The target is a (2Fe-2S)-binding protein from Terriglobia.

Target sequence: MPLVKVGSRSELPPGAMAGVTAGGSTLVLCHANGEVHALEGVCPHREGPLAHGALHGNWIVCPWHAWEFDCVTGANDYNPEIRLKKYAVTIQDDDIFVDLS

Starting minibinder sequence: GRDRLFETPAELRAYLVARVGGEPDPMAALRRLARNPVRVRAAGRIVSLADIVQQRDDQPGVPSPRRFFEWLLRKLDRWAQ

Predicted complex (target, then binder):
Amino acid sequence: MPLVKVGSRSELPPGAMAGVTAGGSTLVLCHANGEVHALEGVCPHREGPLAHGALHGNWIVCPWHAWEFDCVTGANDYNPEIRLKKYAVTIQDDDIFVDLS
Amino acid sequence: GRDRLFETPAELRAYLVARVGGEPDPMAALRRLARNPVRVRAAGRIVSLADIVQQRDDQPGVPSPRRFFEWLLRKLDRWAQ
Repeated sequence: MPLVKVGSRSELPPGAMAGVTAGGSTLVLCHANGEVHALEGVCPHREGPLAHGALHGNWIVCPWHAWEFDCVTGANDYNPEIRLKKYAVTIQDDDIFVDLS
Repeated sequence: GRDRLFETPAELRAYLVARVGGEPDPMAALRRLARNPVRVRAAGRIVSLADIVQQRDDQPGVPSPRRFFEWLLRKLDRWAQ
């Protein structure tokens, strides 16, 4: 059950997203509403790179076809049965850790 | 020549309401509009209407054409915030 350091809180200001690879997984980190969320970083539609899109409120907007996912729940805005996997986030001082299990 | 770039989601919304809102088959109307590059500057990007409309075809079991159109208007409202 590894906690893996994936970034720095100070380098992820409000409204920012960052892409990271951790444990062979592509993740997207989102800073929305004072919280940092970590989610699957690949759009399930056609594998668009979510971290290269936009964060509009809680919504991750894929850069390829504008599919949107709520960074809090992972759910697609059109079909909520489609969800990104979420990872538990722990912040210690300035370090962002995710639980990859 | 029917290329349209709307600089705000509100402008695209108004355009869609005018061209689709009264149509008995909103999906047929949306597909006709999407045959030309109709785009909007939103969420830090330029997004095409065709890509948004394609979501319905890519997700089987989706709601009626009227409910899809209503969802699209709400998406544009969200982007306008």

All structures here are computed, and so is every verdict on whether an edit strengthens, weakens or preserves binding; nothing is measured.

## Mutant 1: positions 55, 68 and 78

Is a binder with methionine in place of Gln55, glutamine in place of Phe68 and leucine in place of Arg78 an improvement over the starting design?

Prediction: No, it is a large step backward.

In the starting design, Gln55 in helix 3 rests against the target's Trp67, and Phe68 in helix 4 against the target's Tyr78. The binder's Arg78, also in helix 4, forms salt bridges with the target's Glu68 and Asp77, lies against its Trp59 and makes a backbone hydrogen bond to its His56. The mutant cannot be placed reliably on the target. Losing the positive charge and the aromatic ring could both matter, but the effects cannot be separated. The starting design remains the current lead.

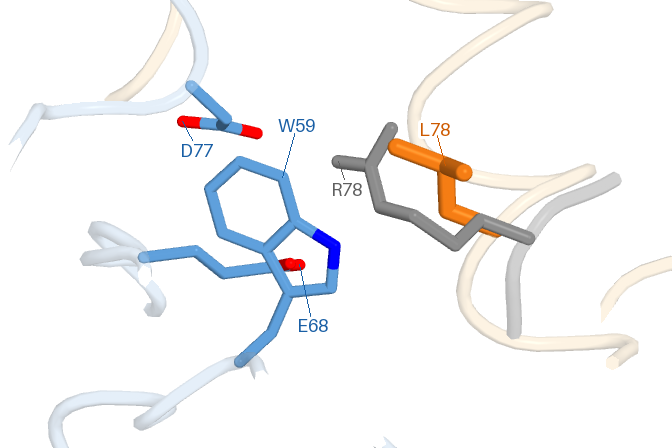
Leucine in place of Arg78, laid onto the earlier design's pose near the target's Trp59, Glu68 and Asp77, with the old side chain gray, the new one orange and target residues blue. Each close-up shows one of several predicted models, with close polar atoms joined by dashes; only those that persist from model to model count as bonds in the text.

## Mutant 2: position 62

Does phenylalanine in place of Val62 improve, impair or maintain binding?

Prediction: It likely maintains binding.

Val62, in the binder's loop between helices 3 and 4, touches the target's Tyr78. Phenylalanine keeps that contact and reaches the target's Asn79, while the binder's Arg45 gains a hydrogen bond to the backbone of the target's Pro63. The ring apparently fits, but the added contacts bring no clear benefit, and valine stays.

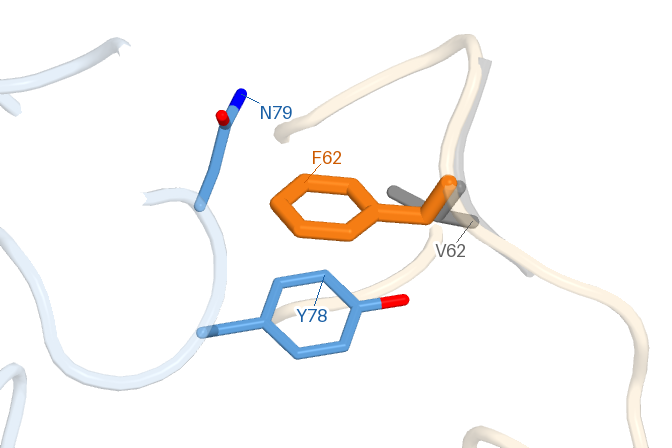
Phenylalanine in place of Val62, with the target's Tyr78 and Asn79.

## Mutant 3: position 68

With tyrosine in place of Phe68, does the binder lose or gain affinity relative to the current lead?

Prediction: It is expected to lose affinity.

The edit adds only a hydroxyl to the helix 4 ring that meets the target's Tyr78, yet the mutant's position on the target becomes uncertain. A polar group can be costly to bury without a partner, which may be the trouble here, though there is no dependable structure to confirm it. Phenylalanine stays.

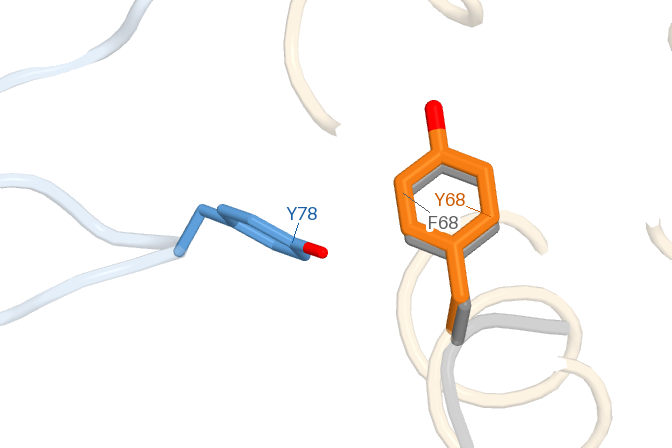
Tyrosine in place of Phe68, with the target's Tyr78.

## Mutant 4: positions 43, 59 and 78

Is serine in place of Ala43, with phenylalanine in place of Gln59 and glycine in place of Arg78, an upgrade?

Prediction: No, it is a severe downgrade.

Both Ala43 and Gln59 sit in binder loops. The first only grazes the target's Ala54 and Val61, while the second nestles against the target's Trp67, Tyr78 and Ile82. Glycine at 78 gives up the arginine's salt bridges and tends to loosen a helix. No trustworthy complex emerges, and the edits are dropped. As in mutant 1, suspicion falls on losing Arg78, but the accompanying edits could also be responsible.

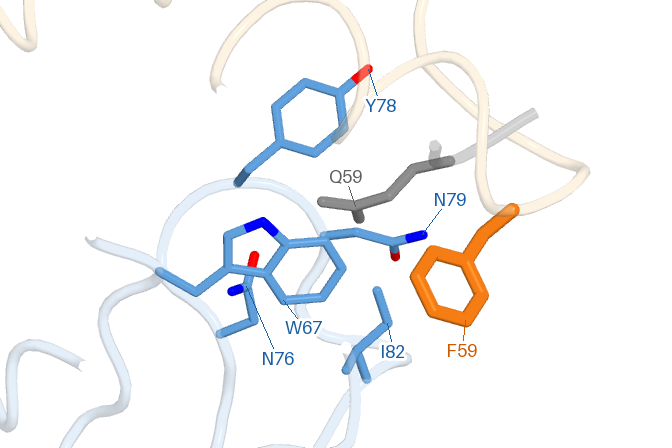
Phenylalanine in place of Gln59, with the target's Trp67, Asn76, Tyr78, Asn79 and Ile82.

## Mutant 5: position 42

How does a mutant with phenylalanine in place of Ala42 fare against the target, compared with the current lead?

Prediction: It fares far better.

Ala42, on the binder's strand 2, has no lasting contact with the target. Phenylalanine reaches His56 and Val61 on the target's strands, and the binder's Gln55 picks up a contact with the target's Tyr78. The ring probably covers a patch that alanine is too short to reach, burying nonpolar surface on both sides. This mutant becomes the current lead.

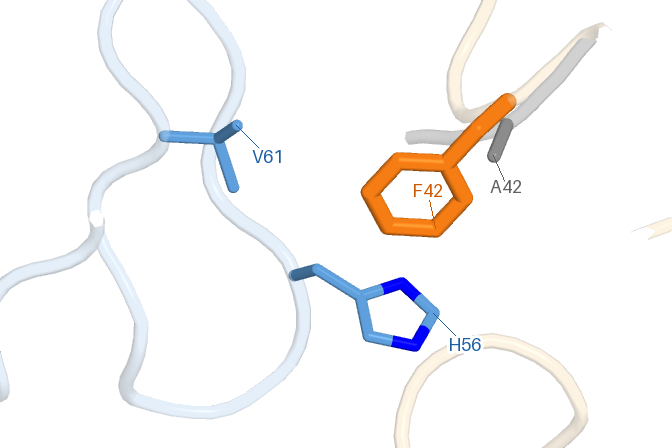
Phenylalanine in place of Ala42, with the target's His56 and Val61.

## Mutant 6: positions 55, 59 and 68

Would it hurt binding to put methionine in place of Gln55, histidine in place of Gln59 and tyrosine in place of Phe68?

Prediction: Yes, modelled binding suffers badly.

Methionine keeps the contact with the target's Trp67 but loses the one with its Tyr78. Histidine keeps the glutamine's contacts with the target's Trp67 and Tyr78 and its hydrogen bond to Asn76, but lets go of Ile82. Tyrosine still meets the target's Tyr78.

Elsewhere, the binder's Val47 leaves the target's Ala66, its Asp58 gains a salt bridge to the target's Arg46, and its Pro60 reaches the target's Ile82. These mixed shifts do not readily explain so large a drop. The tyrosine, unfavorable alone in mutant 3, may contribute. None of the edits is kept.

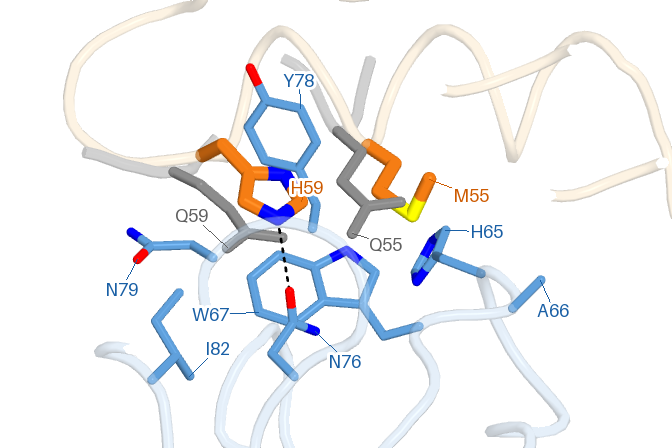
Histidine in place of Gln59 and methionine in place of Gln55, with the target's His65, Ala66, Trp67, Asn76, Tyr78, Asn79 and Ile82.

## Mutant 7: positions 42, 55 and 56

Does a mutant with histidine in place of Phe42, histidine in place of Gln55 and proline in place of Arg56 improve on the current lead?

Prediction: No, it falls far behind.

In the current lead, Phe42 covers the target's His56 and Val61, Gln55 contacts the target's Trp67 and Tyr78, and Arg56 just brushes that tyrosine. The mutant finds no convincing binding position. Histidine is smaller and more polar than phenylalanine, and proline could disrupt helix 3, but no single edit can be blamed. The current lead stands.

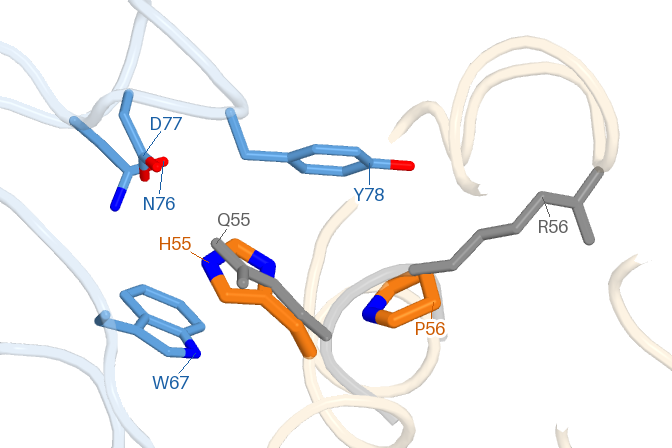
Histidine in place of Gln55 and proline in place of Arg56, with the target's Trp67, Asn76, Asp77 and Tyr78.

## Mutant 8: position 51

Will tyrosine in place of Asp51 strengthen, weaken or preserve binding?

Prediction: It likely preserves binding.

Both side chains lean from helix 3 onto the target's His65, and in the mutant the binder's Val47 loses touch with the target's Ala66. Since a small acid and a large aromatic do about equally well, this position seems to need neither the charge nor the bulk. Aspartate stays.

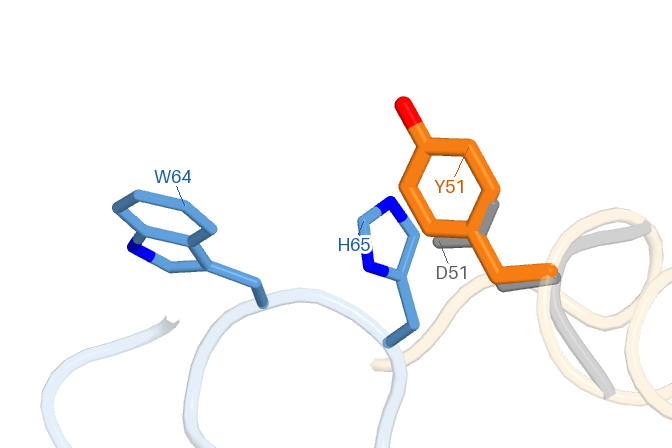
Tyrosine in place of Asp51, with the target's Trp64 and His65.

## Mutant 9: positions 50, 58 and 67

Is affinity lost or gained with serine in place of Ala50, glutamate in place of Asp58 and glutamate in place of Arg67?

Prediction: The mutant is expected to gain affinity.

The binder's positions 50, in helix 3, and 67, in helix 4, make no persistent target contact before or after. At 58, in helix 3, glutamate keeps the aspartate's contact and hydrogen bond with the target's His45, and its longer side chain adds a salt bridge to the target's Arg46. That is the visible change, but the other edits could act through the binder's fold or overall charge, so the credit belongs to the set. All three pass into the current lead.

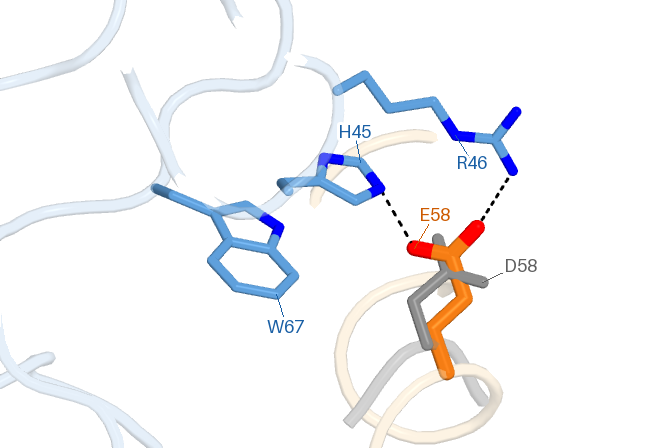
Glutamate in place of Asp58, with the target's His45, Arg46 and Trp67.

## Mutant 10: position 45

Does leucine in place of Arg45 count as an upgrade?

Prediction: Yes, it is an upgrade.

From the binder's strand 3, arginine hydrogen-bonds to the backbone of the target's His52 and touches the target's Pro63. Leucine gives up the hydrogen bond but settles against the target's Ala54, Val61 and Pro63. This nonpolar patch, which adjoins the one under the binder's Phe42, probably suits a compact hydrophobic side chain better than a long charged one. Leucine joins the current lead.

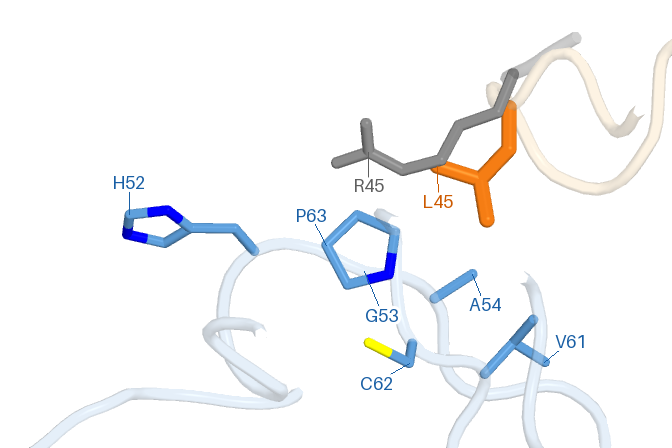
Leucine in place of Arg45, with the target's His52, Gly53, Ala54, Val61, Cys62 and Pro63.

## Mutant 11: position 56

With isoleucine in place of Arg56, how does the binder compare with the current lead?

Prediction: It fares about equally.

In the current lead, this helix 3 arginine lies against the target's Tyr78, which the shorter isoleucine hardly reaches. Weakening that contact and removing the charge carry no evident cost, suggesting that the position is peripheral. Arginine stays.

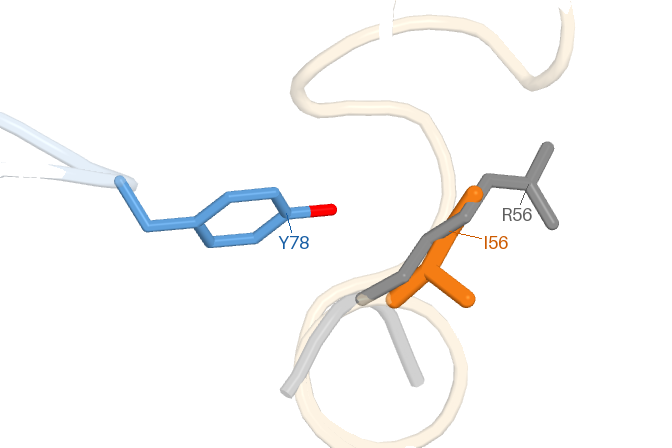
Isoleucine in place of Arg56, with the target's Tyr78.

## Mutant 12: position 47

Before tyrosine in place of Val47 goes on an order sheet, does it hurt binding?

Prediction: No, it is essentially neutral.

Val47, on the binder's strand 3, touches the target's Ala66. Tyrosine extends the contact to the target's Val61 and Pro63 and hydrogen-bonds to the backbone of its Cys62. However, the binder's Leu45 loses the target's Val61, and its Arg56 loses the target's Tyr78. The ring may largely be taking over surface that leucine already covers. Valine stays.

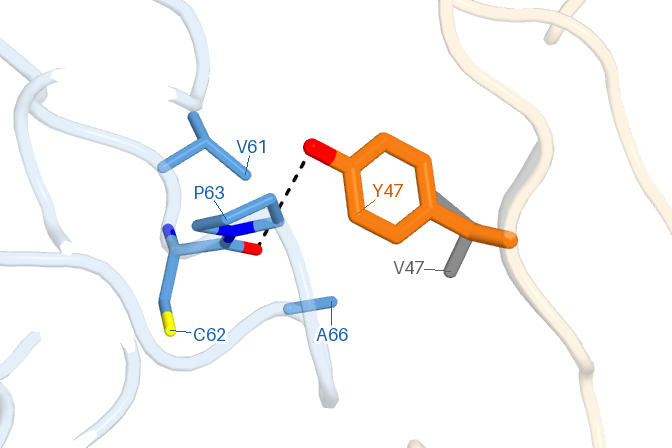
Tyrosine in place of Val47, with the target's Val61, Cys62, Pro63 and Ala66.

## Mutant 13: position 63

Is leucine in place of the binder's Pro63 an improvement over the current lead?

Prediction: Yes, it is an improvement.

Both residues contact the target's Tyr78, so the visible differences lie nearby in the same binder loop. Gln59 leaves the target's Trp67 and gains a backbone hydrogen bond to its Tyr78, while Val62 gains contacts with the target's Tyr78 and Asn79. Removing proline's backbone constraint may let the loop fit more closely around the tyrosine. This mutant becomes the current lead.

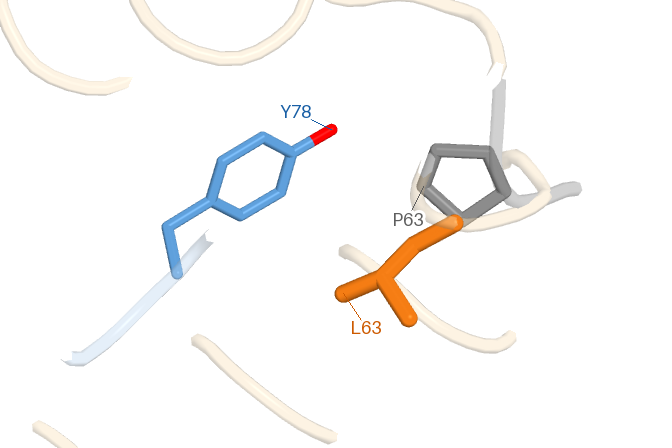
Leucine in place of the binder's Pro63, with the target's Tyr78.

## Mutant 14: position 59

Should histidine in place of Gln59 be expected to improve, impair or maintain binding?

Prediction: It likely maintains binding.

Histidine retains this loop position's backbone hydrogen bond to the target's Tyr78. It trades the glutamine's packing against that tyrosine, and a hydrogen bond to the target's Asn79, for contact with the target's Ile82. The exchange appears even, and it hints that histidine alone does not account for the drop in mutant 6, although the surrounding sequence differs there. Glutamine stays.

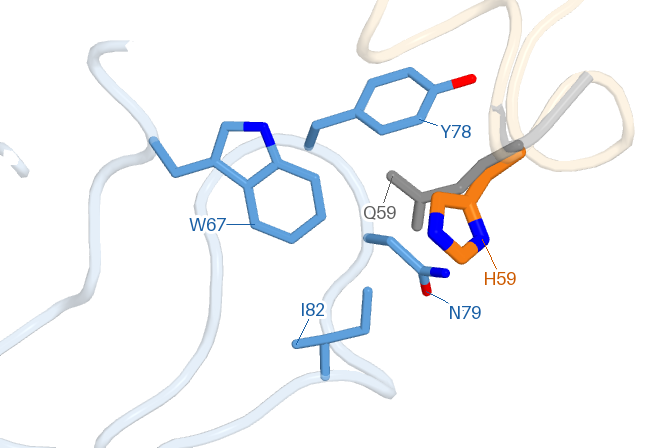
Histidine in place of Gln59, with the target's Trp67, Tyr78, Asn79 and Ile82.

## Mutant 15: position 58

Does isoleucine in place of Glu58 cost or add affinity relative to the current lead?

Prediction: Neither; computed affinity is about the same.

Glutamate hydrogen-bonds to the target's His45 and pairs with its Arg46. Isoleucine can do neither and simply rests against the histidine, while the binder's Gln59 loses its packing against the target's Tyr78. Nonpolar contact may offset the lost polar bonds, which is further reason not to credit the salt bridge alone for mutant 9. Glutamate stays.

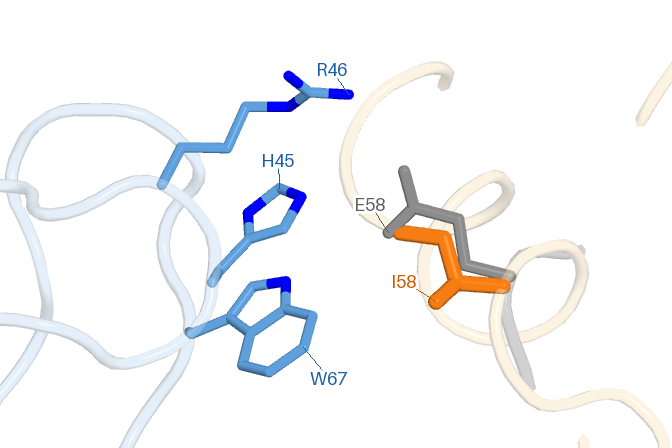
Isoleucine in place of Glu58, with the target's His45, Arg46 and Trp67.

## Mutant 16: position 47

Is isoleucine in place of Val47 an upgrade?

Prediction: No, it is more of a sidegrade.

The slightly larger side chain meets the target's Ala66 just as valine does, while the binder's Phe42 loses contact with the target's Val61. As with tyrosine, extra bulk on this part of strand 3 seems to shift neighboring contacts without net benefit. Valine stays.

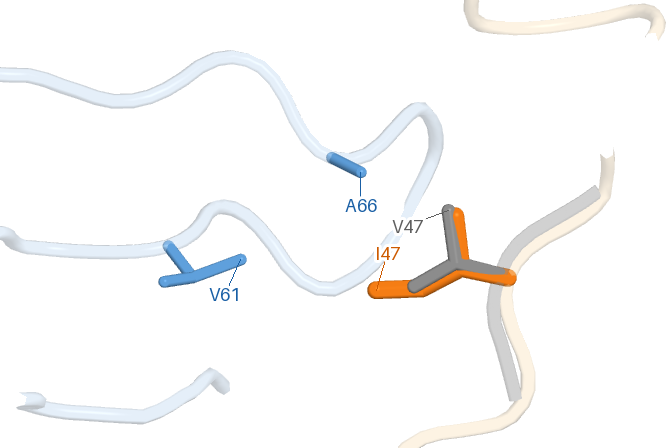
Isoleucine in place of Val47, with the target's Val61 and Ala66.

## What the predictions favor

The best design overall is mutant 13, which carries Phe42, Leu45, Ser50, Glu58, Leu63 and Glu67. It is predicted to bind far better than the starting design, with a confidently modelled interface.

Final sequence: GRDRLFETPAELRAYLVARVGGEPDPMAALRRLARNPVRVRFAGLIVSLSDIVQQRDEQPGVLSPREFFEWLLRKLDRWAQ

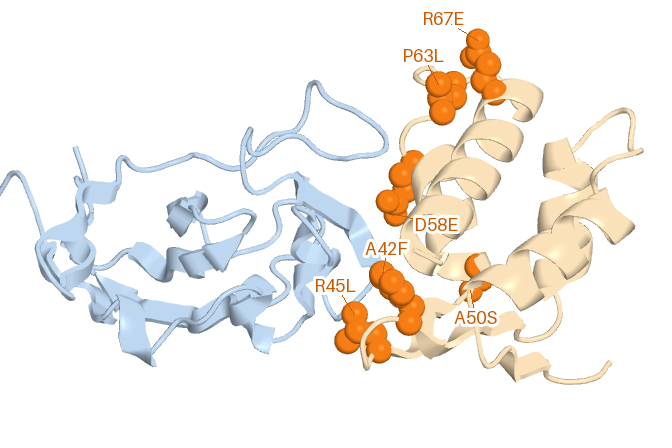
The whole final complex, with the target pale blue, the binder pale orange and the side chains that differ from the start as orange spheres.

The predictions favor hydrophobic cover for the target's Ala54, His56, Val61 and Pro63, supplied by an aromatic ring at binder position 42 and leucine at 45. They also favor a close fit around the target's Tyr78, with leucine preferred to proline at binder position 63 and phenylalanine to tyrosine at 68. The binder's Gln55, Gln59, Val62 and Trp71 help enclose that tyrosine.

The target's acidic Glu68 and Asp77 pair with the binder's Lys75 and Arg78, flanked by its Trp71 and Trp79. Keeping these positive charges and rings is prudent, though none is tested alone. Binder positions 47, 51, 56, 58, 59 and 62 each tolerate the single edits tried, without a clear gain.

The predictions argue against tyrosine at binder position 68, and against the combinations that remove Arg78 or replace Gln55, one of which also puts proline in helix 3. Added bulk is favored where it reaches uncovered target surface, and offers little where it merely displaces a neighbor's contact.